Researcher: The target is a DUF3037 domain-containing protein from Bacteroidota.

Target sequence: MKSCIIYKTFKDEYKIVAQCETSAGYLLAVTPVFIIPVNCSDEDLFSTILKVLNNSTEKVKAPARDDFPELQKKMLIDLQEKSFTKLYTGSTSCEIRVKDKILCIYPNTLLTAGKPRDGLSWIEEDKVVIEENAVNVDNLVLQVKELLGRKYY

Starting minibinder: MSKEEINEEIKKELEKGLKEIKEKGSGENQAQKAINIADIIENIDSIPPENIEKAYEEYKKKRVDGEKSAIKNAVILLGFVLKALEESK

Folding the sequences together gives this model.
């Protein structure tokens, strides 16, 4: 399975990061982060998303709990963000998963309104489903932009 | 309830939360929860009975009856059990 998260920040940047499946079966973001302006061409956004998805090809070892804070510090440096809670409240986001020749795009919202520390969760009923071999600039980028433009309160 | 029964109830609740994270969780704070759950499951038997009983009772007081989100329930439970684990070291 390939995966990435796309953040559209309120400072008009896309921040795009791959996720790898861990040995424990959950997804973990992996460097590098790609940061591009929201006024980029559709072709630049498309090629960046595909490039990031290709970084998601290997399972990674699930980190020990005591090792994770340092991984988070490195990720925040790459994201150019002060904290994940500030990132979540300062952006909209979606998650892409590619499995079994199907690409799904899930828009995110806060799991708990007013509590960004509880993290993000998919809005399952709003997912977009595309056959992987039918993915192109128009159907991927148009859908990503549409989902990232929604306001989930 | 015995310690073993409390530990199994805690594991069941945390495993429900982990399954929901795998199915629809997103972002780094969800990965943090999954990592914390795995650590608790591996180490729960080392927590003294009085500490785990206290954590479970506090969880039962704070949980919301009828809450549909397994992730939200796991977050509450995780807060108390992680505290009990750290206090036992």
């Amino acid at each position: 399975m390939k995966s990435c998260i796309i953040y559209k920040t309120f400072k008009d940047e896309y921040k795009i990061v791959a996720q790898c499946e861990t040995s424990a079966g959950y997804l973990l973001a992996v460097t590098p982060v790609f940061i591009i302006p929201v006024n980029c061409s559709d072709e630049d956004l498309f090629s960046t998303i595909l490039k990031v998805l290709n970084n998601s090809t290997e399972k990674v070892k699930a980190p020990a709990r005591d090792d994770f804070p340092e991984l988070q510090k490195k990720m925040l440096i790459d994201l150019q963000e002060k904290s994940f809670t500030k990132l979540y409240t300062g952006s909209t986001s979606c998650e892409i998963r590619v499995k079994d020749k199907i690409l799904c795009i899930y828009p995110n919202t806060l799991l708990t309104a007013g509590k960004p520390r509880d993290g993000l969760s998919w809005i399952e009923e709003d997912k977009v489903v595309i056959e992987e071999n039918a993915v192109n600039v128009d159907n991927l980028v148009l859908q990503v932009k549409e989902l990232l433009g929604r306001k989930y309160y | 309830m015995s310690k073993e029964e409390i530990n199994e109830e805690i594991k069941k609740e945390l495993e429900k939360g982990l399954k929901e994270i795998k199915e629809k969780g997103s972002g780094e704070n969800q990965a943090q929860k999954a990592i914390n759950i795995a650590d608790i499951i591996e180490n729960i038997d080392s927590i003294p009975p009085e500490n785990i009983e206290k954590a479970y009772e506090e969880y039962k007081k704070k949980r919301v009856d009828g809450e549909k989100s397994a992730i939200k329930n796991a977050v509450i439970l995780l807060g108390f059990v992680l505290k009990a684990l750290e206090e036992s070291k």

Modeller: All structures and outcomes here are computed predictions, not measurements.

Researcher: The first step is E23K/K72E, in binder helices 1 and 4. Does it bind better or worse than the starting design?

Modeller: Worse; predicted binding drops. K72 rests against target L111 and T112, whereas the shorter, acidic E72 holds no steady contact. Position 23 goes from grazing target W122 to a backbone hydrogen bond with it. The lost packing may be the cost, but the substitutions aren't tested separately.

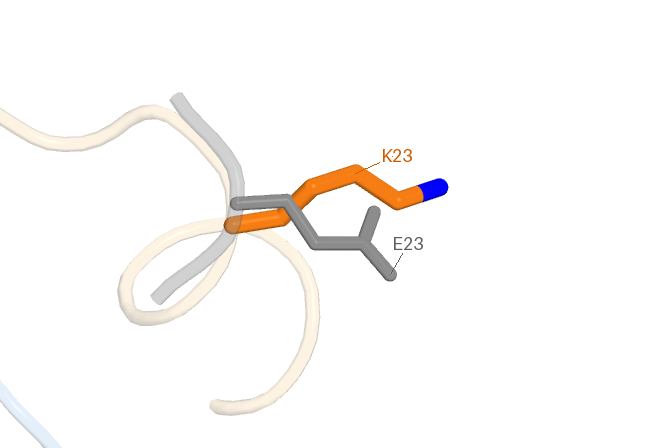
E23K, with no target residue near enough to draw; close-ups show old side chains in gray, new ones in orange and target residues in blue. Only one of the repeated predictions is pictured each time, with dashes for its possible hydrogen bonds; a bond that most other predictions lack is treated as absent in the text.

Researcher: What would you expect K22G/G25S, in helix 1 and the following loop, to do to binding?

Modeller: Probably weaken it. K22 lies along target G25 and Y26 and hydrogen-bonds to the backbone of target A24. Glycine gives all that up, keeping only the backbone bond to target R97. Binder S25, like the glycine it replaces, only skims the surface and seems to offer little in return.

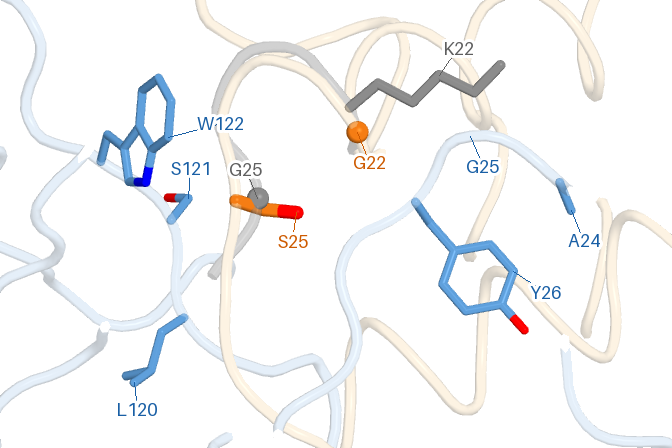
K22G/G25S with target A24, G25, Y26, L120, S121 and W122.

Researcher: Can N29I/P48D, in helix 2 and a loop, be regarded as beneficial?

Modeller: Yes, the predicted gain is large. N29 touches target Y88 and hydrogen-bonds to the backbone of target P116 and R117. Isoleucine trades those side-chain bonds for packing against target F84, Y88, R117 and G119, keeping its backbone bond to Y88. A hydrophobic side chain suits these aromatic neighbours. Position 48 has no stable contact before or after, so I29 is the likelier cause, though it isn't isolated. Both substitutions enter the parent sequence, our best design so far.

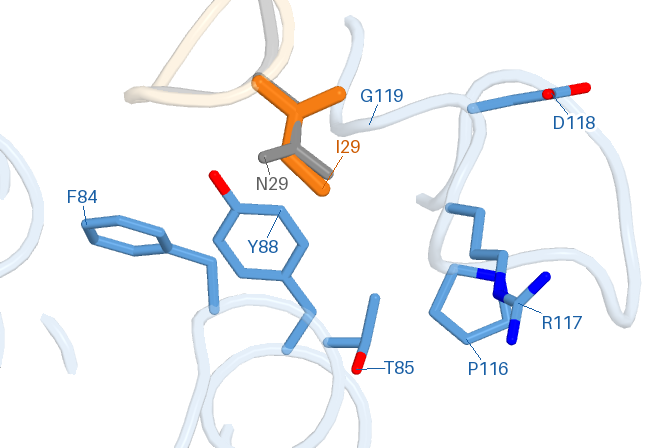
N29I with target F84, T85, Y88 and P116 through G119.

Researcher: I'm deciding whether to order E28G/I29T, both in helix 2. Is it better or worse than the parent sequence?

Modeller: Much worse, by prediction. E28 leans on target F84 and hydrogen-bonds to target Y88 and the backbone of target A29; glycine has just a backbone bond to target Q19. T29 still meets Y88 but leaves F84 for target L120. Both positions thus abandon F84, and glycine may also loosen the helix.

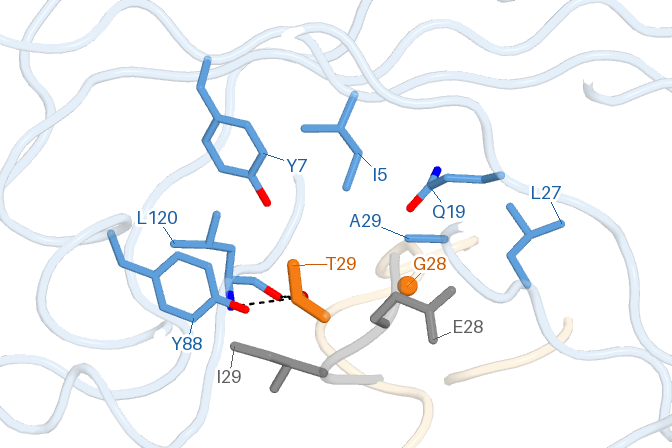
E28G/I29T, with the old binder overlaid on the new pose, near target Q19, A29, Y88 and L120.

Researcher: What do you expect from L18Q/K24D, both in helix 1?

Modeller: It probably weakens binding. Position 18 only brushes target Y26 either way. D24 keeps the backbone pairing with target W122 but loses K24's bond to target S121 and puts a negative charge near target E124. Repulsion is a plausible reason. The parent sequence stands.

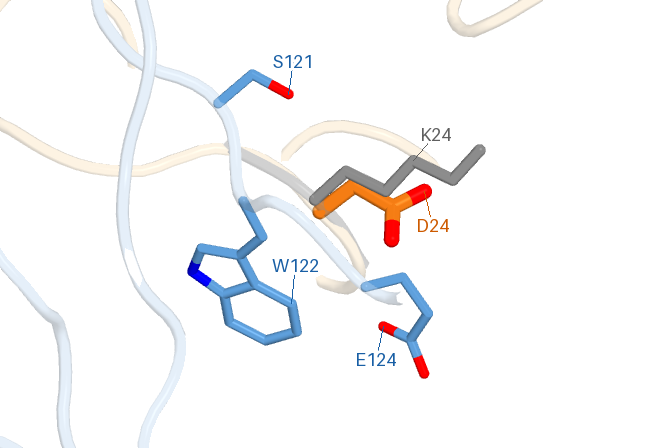
K24D with target S121, W122 and E124.

Researcher: Is S26G/K33A, in the first loop and helix 2, beneficial?

Modeller: No, it is predicted to be strongly detrimental. S26 hydrogen-bonds to target E95 and N108, while glycine retains only the backbone pairing with target L120. A33 loses the lysine's bond to the backbone of target D118. Both remove polar anchors, so either could be responsible.

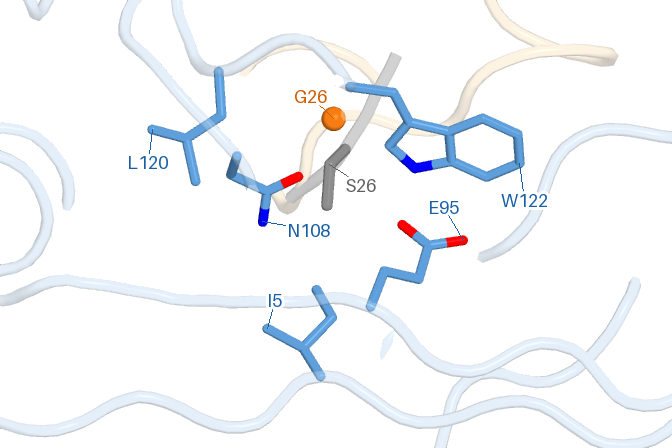
S26G with target I5, E95, N108, L120 and W122.

Researcher: Would G25E/D39V, in that loop and helix 2, bind better or worse?

Modeller: Worse; modelled binding falls sharply. V39 still touches target R65 but cannot make the aspartate's salt bridge. Binder E25 makes only glancing contacts, including with acidic target E95 and D118, and binder Q30 loses its bonds to the backbone of target D118 and L120. The loop may be poorly suited to anything larger than glycine here.

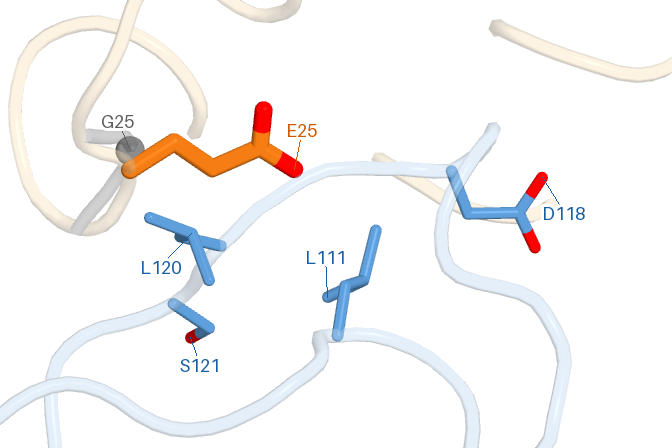
G25E with target L111, D118, L120 and S121.

Researcher: What would S26I/L82F, in the loop and helix 4, do?

Modeller: Probably weaken binding a great deal. Position 82 touches target R65 either way. I26 presses against target E95, N108 and L120 through W122, but without the serine's hydrogen bonds, and binder K24 loses its backbone pairing with W122. I infer that greasy bulk cannot replace a small hydroxyl between these polar partners.

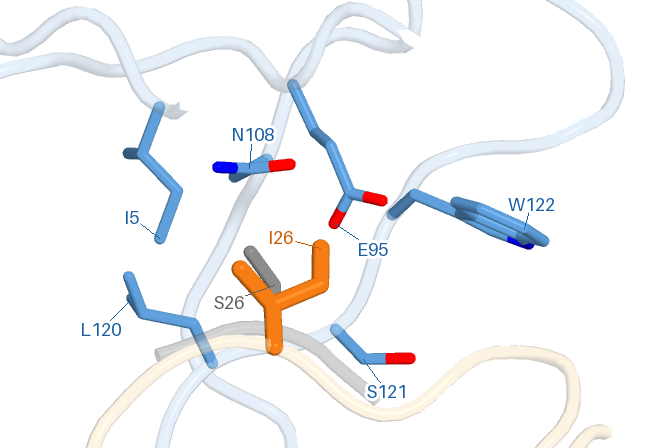
S26I with target I5, E95, N108, L120, S121 and W122.

Researcher: Does E28K/I35V, both in helix 2, help engage the target?

Modeller: No, the prediction is far worse. K28 contacts target A29, M75 and F84 but loses the glutamate's hydrogen bond to the A29 backbone. V35 keeps the isoleucine's partners, target Y26, P63, R65 and F68. Binder K24 and S26 also lose their backbone pairing with the target. The charge reversal is the likelier culprit, since valine changes so little locally.

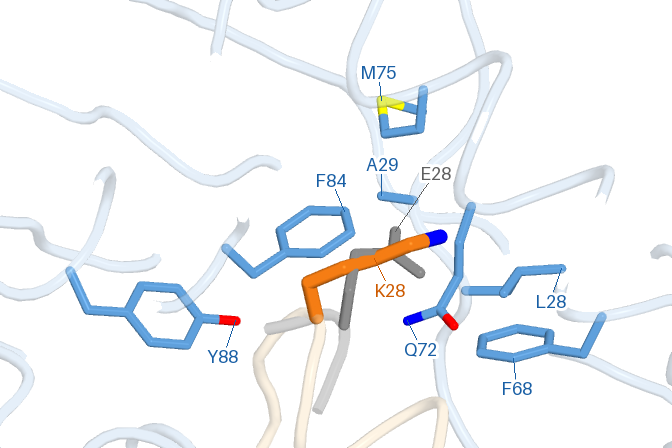
E28K with target A29, F68, Q72, M75, F84 and Y88.

Researcher: Is K22N/Q30D, in helices 1 and 2, better or worse than the parent sequence?

Modeller: Considerably worse in the predictions. N22 still touches target G25 and bonds to the backbone of target Y26, but loses the lysine's links to target A24 and R97. Q30 hydrogen-bonds to the backbone of target D118 and L120, whereas D30 scarcely reaches L120. Both replacements are shorter, and aspartate cannot donate to a backbone carbonyl, which may explain the loss.

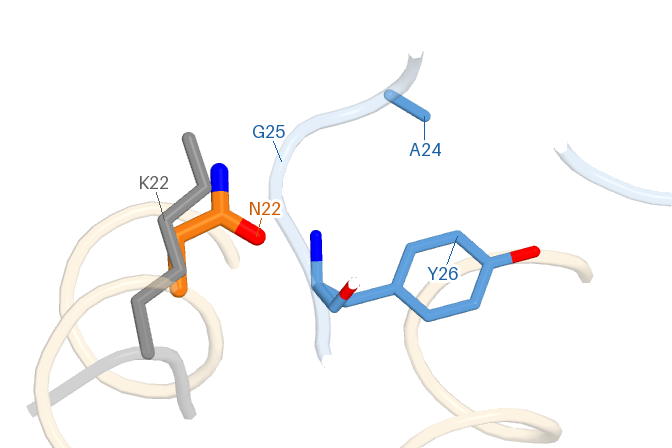
K22N with target A24, G25 and Y26.

Researcher: What would you expect of I35V/V75I, in helices 2 and 4?

Modeller: It probably strengthens binding. V35 keeps target Y26, R65 and F68 while letting go of P63. V75 has no lasting contact, but the longer isoleucine reaches target D118. Elsewhere, binder K24 gains a salt bridge with target E124, and binder G25 a backbone bond to target W122. The benefit may come from this slight reseating, and neither substitution can claim it alone. Both join the parent sequence.

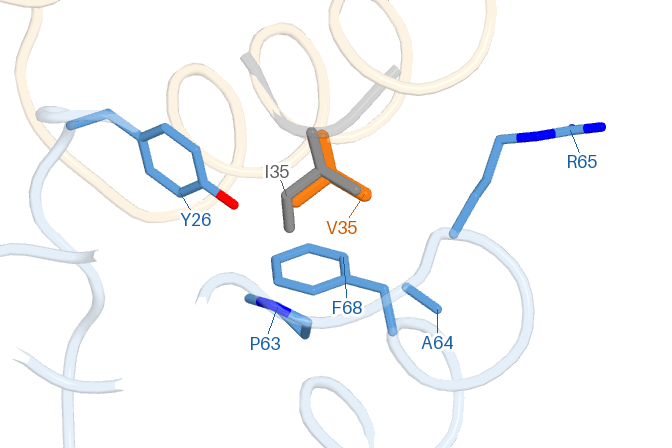
I35V with target Y26, P63, A64, R65 and F68.

Researcher: Can Q30S/K89Y, in helix 2 and at the C-terminus, be considered beneficial?

Modeller: No, it is expected to be very detrimental. Serine swaps the glutamine's bond to the backbone of target D118 for one to L120. Y89 removes a positive charge near target R65, which ought to help, but finds no steady partner. The newly gained links to target E124 and W122 disappear, perhaps because the shorter residue 30 seats the loop differently.

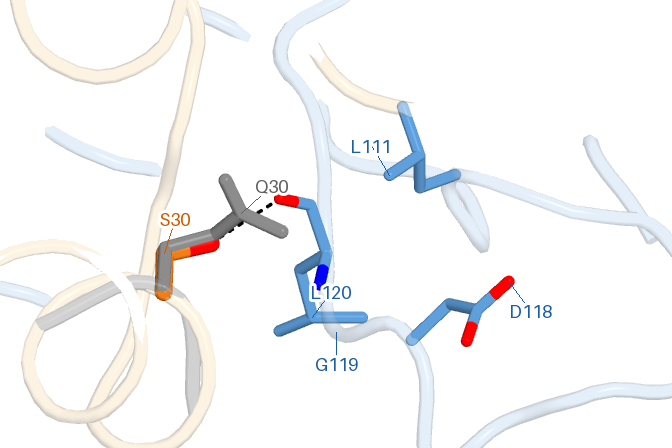
Q30S with target L111, D118, G119 and L120.

Researcher: Does I29S/K72L, in helices 2 and 4, bind better or worse?

Modeller: Worse; computed binding declines. Serine keeps target Y88 but loses the isoleucine's packing with F84, R117 and G119. Leucine touches target L111 just as the lysine does. Together with the asparagine and threonine results, this suggests position 29 prefers a larger nonpolar side chain.

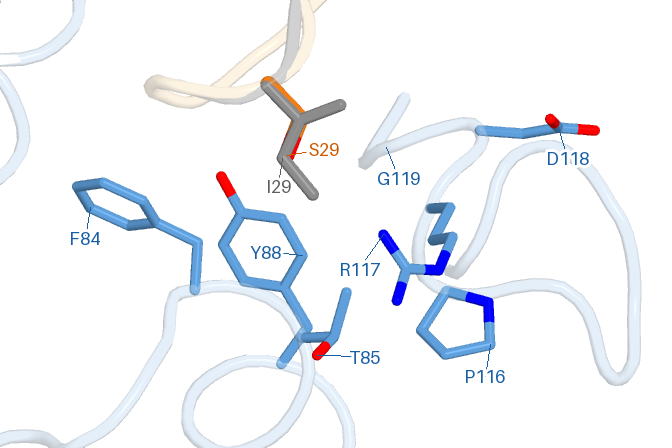
I29S with target F84, T85, Y88 and P116 through G119.

Researcher: What should Q30F/L82G, again in helices 2 and 4, do to binding?

Modeller: Probably weaken it. F30 lies against target G119 and L120 but cannot hydrogen-bond to the D118 backbone. G82 loses the leucine's faint contact with target R65 and may destabilize its helix. Binder K22 also slips from target A24 and Y26. The added packing apparently doesn't cover these losses.

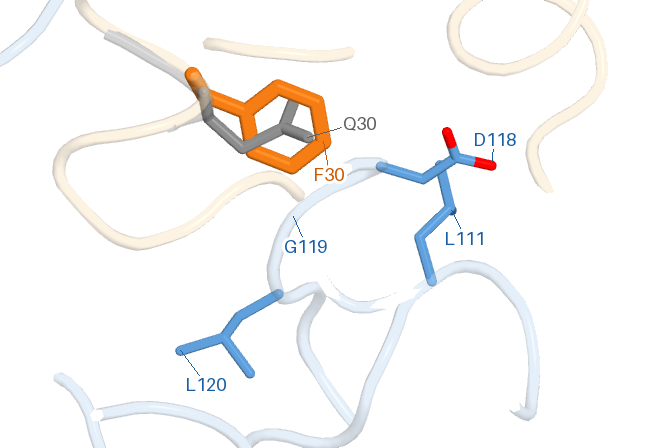
Q30F with target L111, D118, G119 and L120.

Researcher: Is S26G/D39E, in the loop and helix 2, beneficial?

Modeller: No, predicted binding suffers badly. E39 preserves the aspartate's packing and salt bridge with target R65. G26 again loses the serine's bonds to target E95 and N108, and binder G25 loses its bond to target W122. With the other substitution so conservative, the missing hydroxyl is the likely cause.

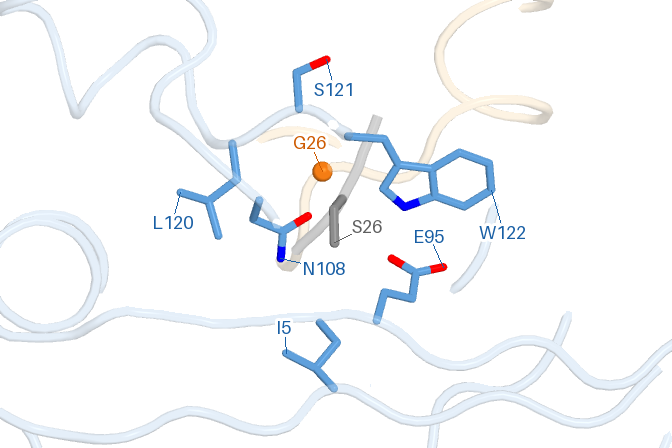
S26G with target I5, E95, N108, L120, S121 and W122.

Researcher: Which design comes out best overall?

Modeller: The one carrying N29I/I35V/P48D/V75I, which is predicted to bind far better than the start, with a confidently modelled interface.

Final sequence: MSKEEINEEIKKELEKGLKEIKEKGSGEIQAQKAVNIADIIENIDSIDPENIEKAYEEYKKKRVDGEKSAIKNAIILLGFVLKALEESK

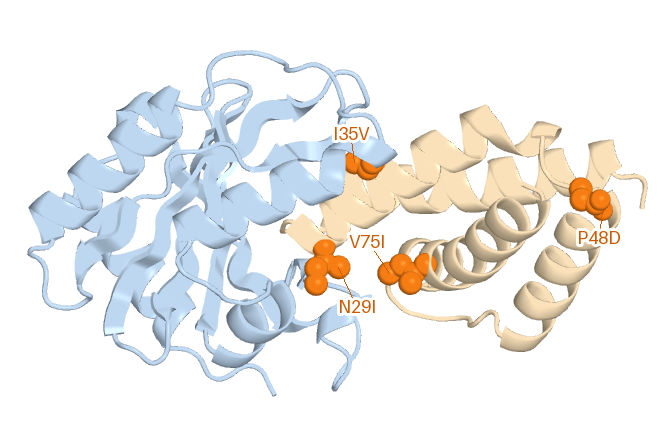
The final complex, with the target pale blue, the binder pale orange and side chains that differ from the start as orange spheres.

Researcher: So what does this target want from a binder?

Modeller: The predictions favor a close fit from the end of binder helix 1 through helix 2, though paired substitutions make each preference an inference. In the binder, they favor a long K22 across target G25 and Y26, a positive K24 beside target E124, and glycine at 25. The small S26 bonds to target E95 and N108, while this stretch's backbone pairs with target L120 and W122.

In helix 2, they favor E28 and hydrophobic I29 against target F84 and Y88, and Q30 reaching the backbone of target D118. A branched nonpolar residue at 35 meets target Y26 and F68, and an acid at 39 pairs with target R65, as does binder E86. In helix 4, I71 and K72 cover target L111, and I75 reaches target D118.

The predictions argue against shortening binder residue 22, acids at 24, 25 or 72, glycine or bulk at 26, glycine or lysine at 28, small polar residues at 29, and giving up the glutamine at 30 or the charge at 39.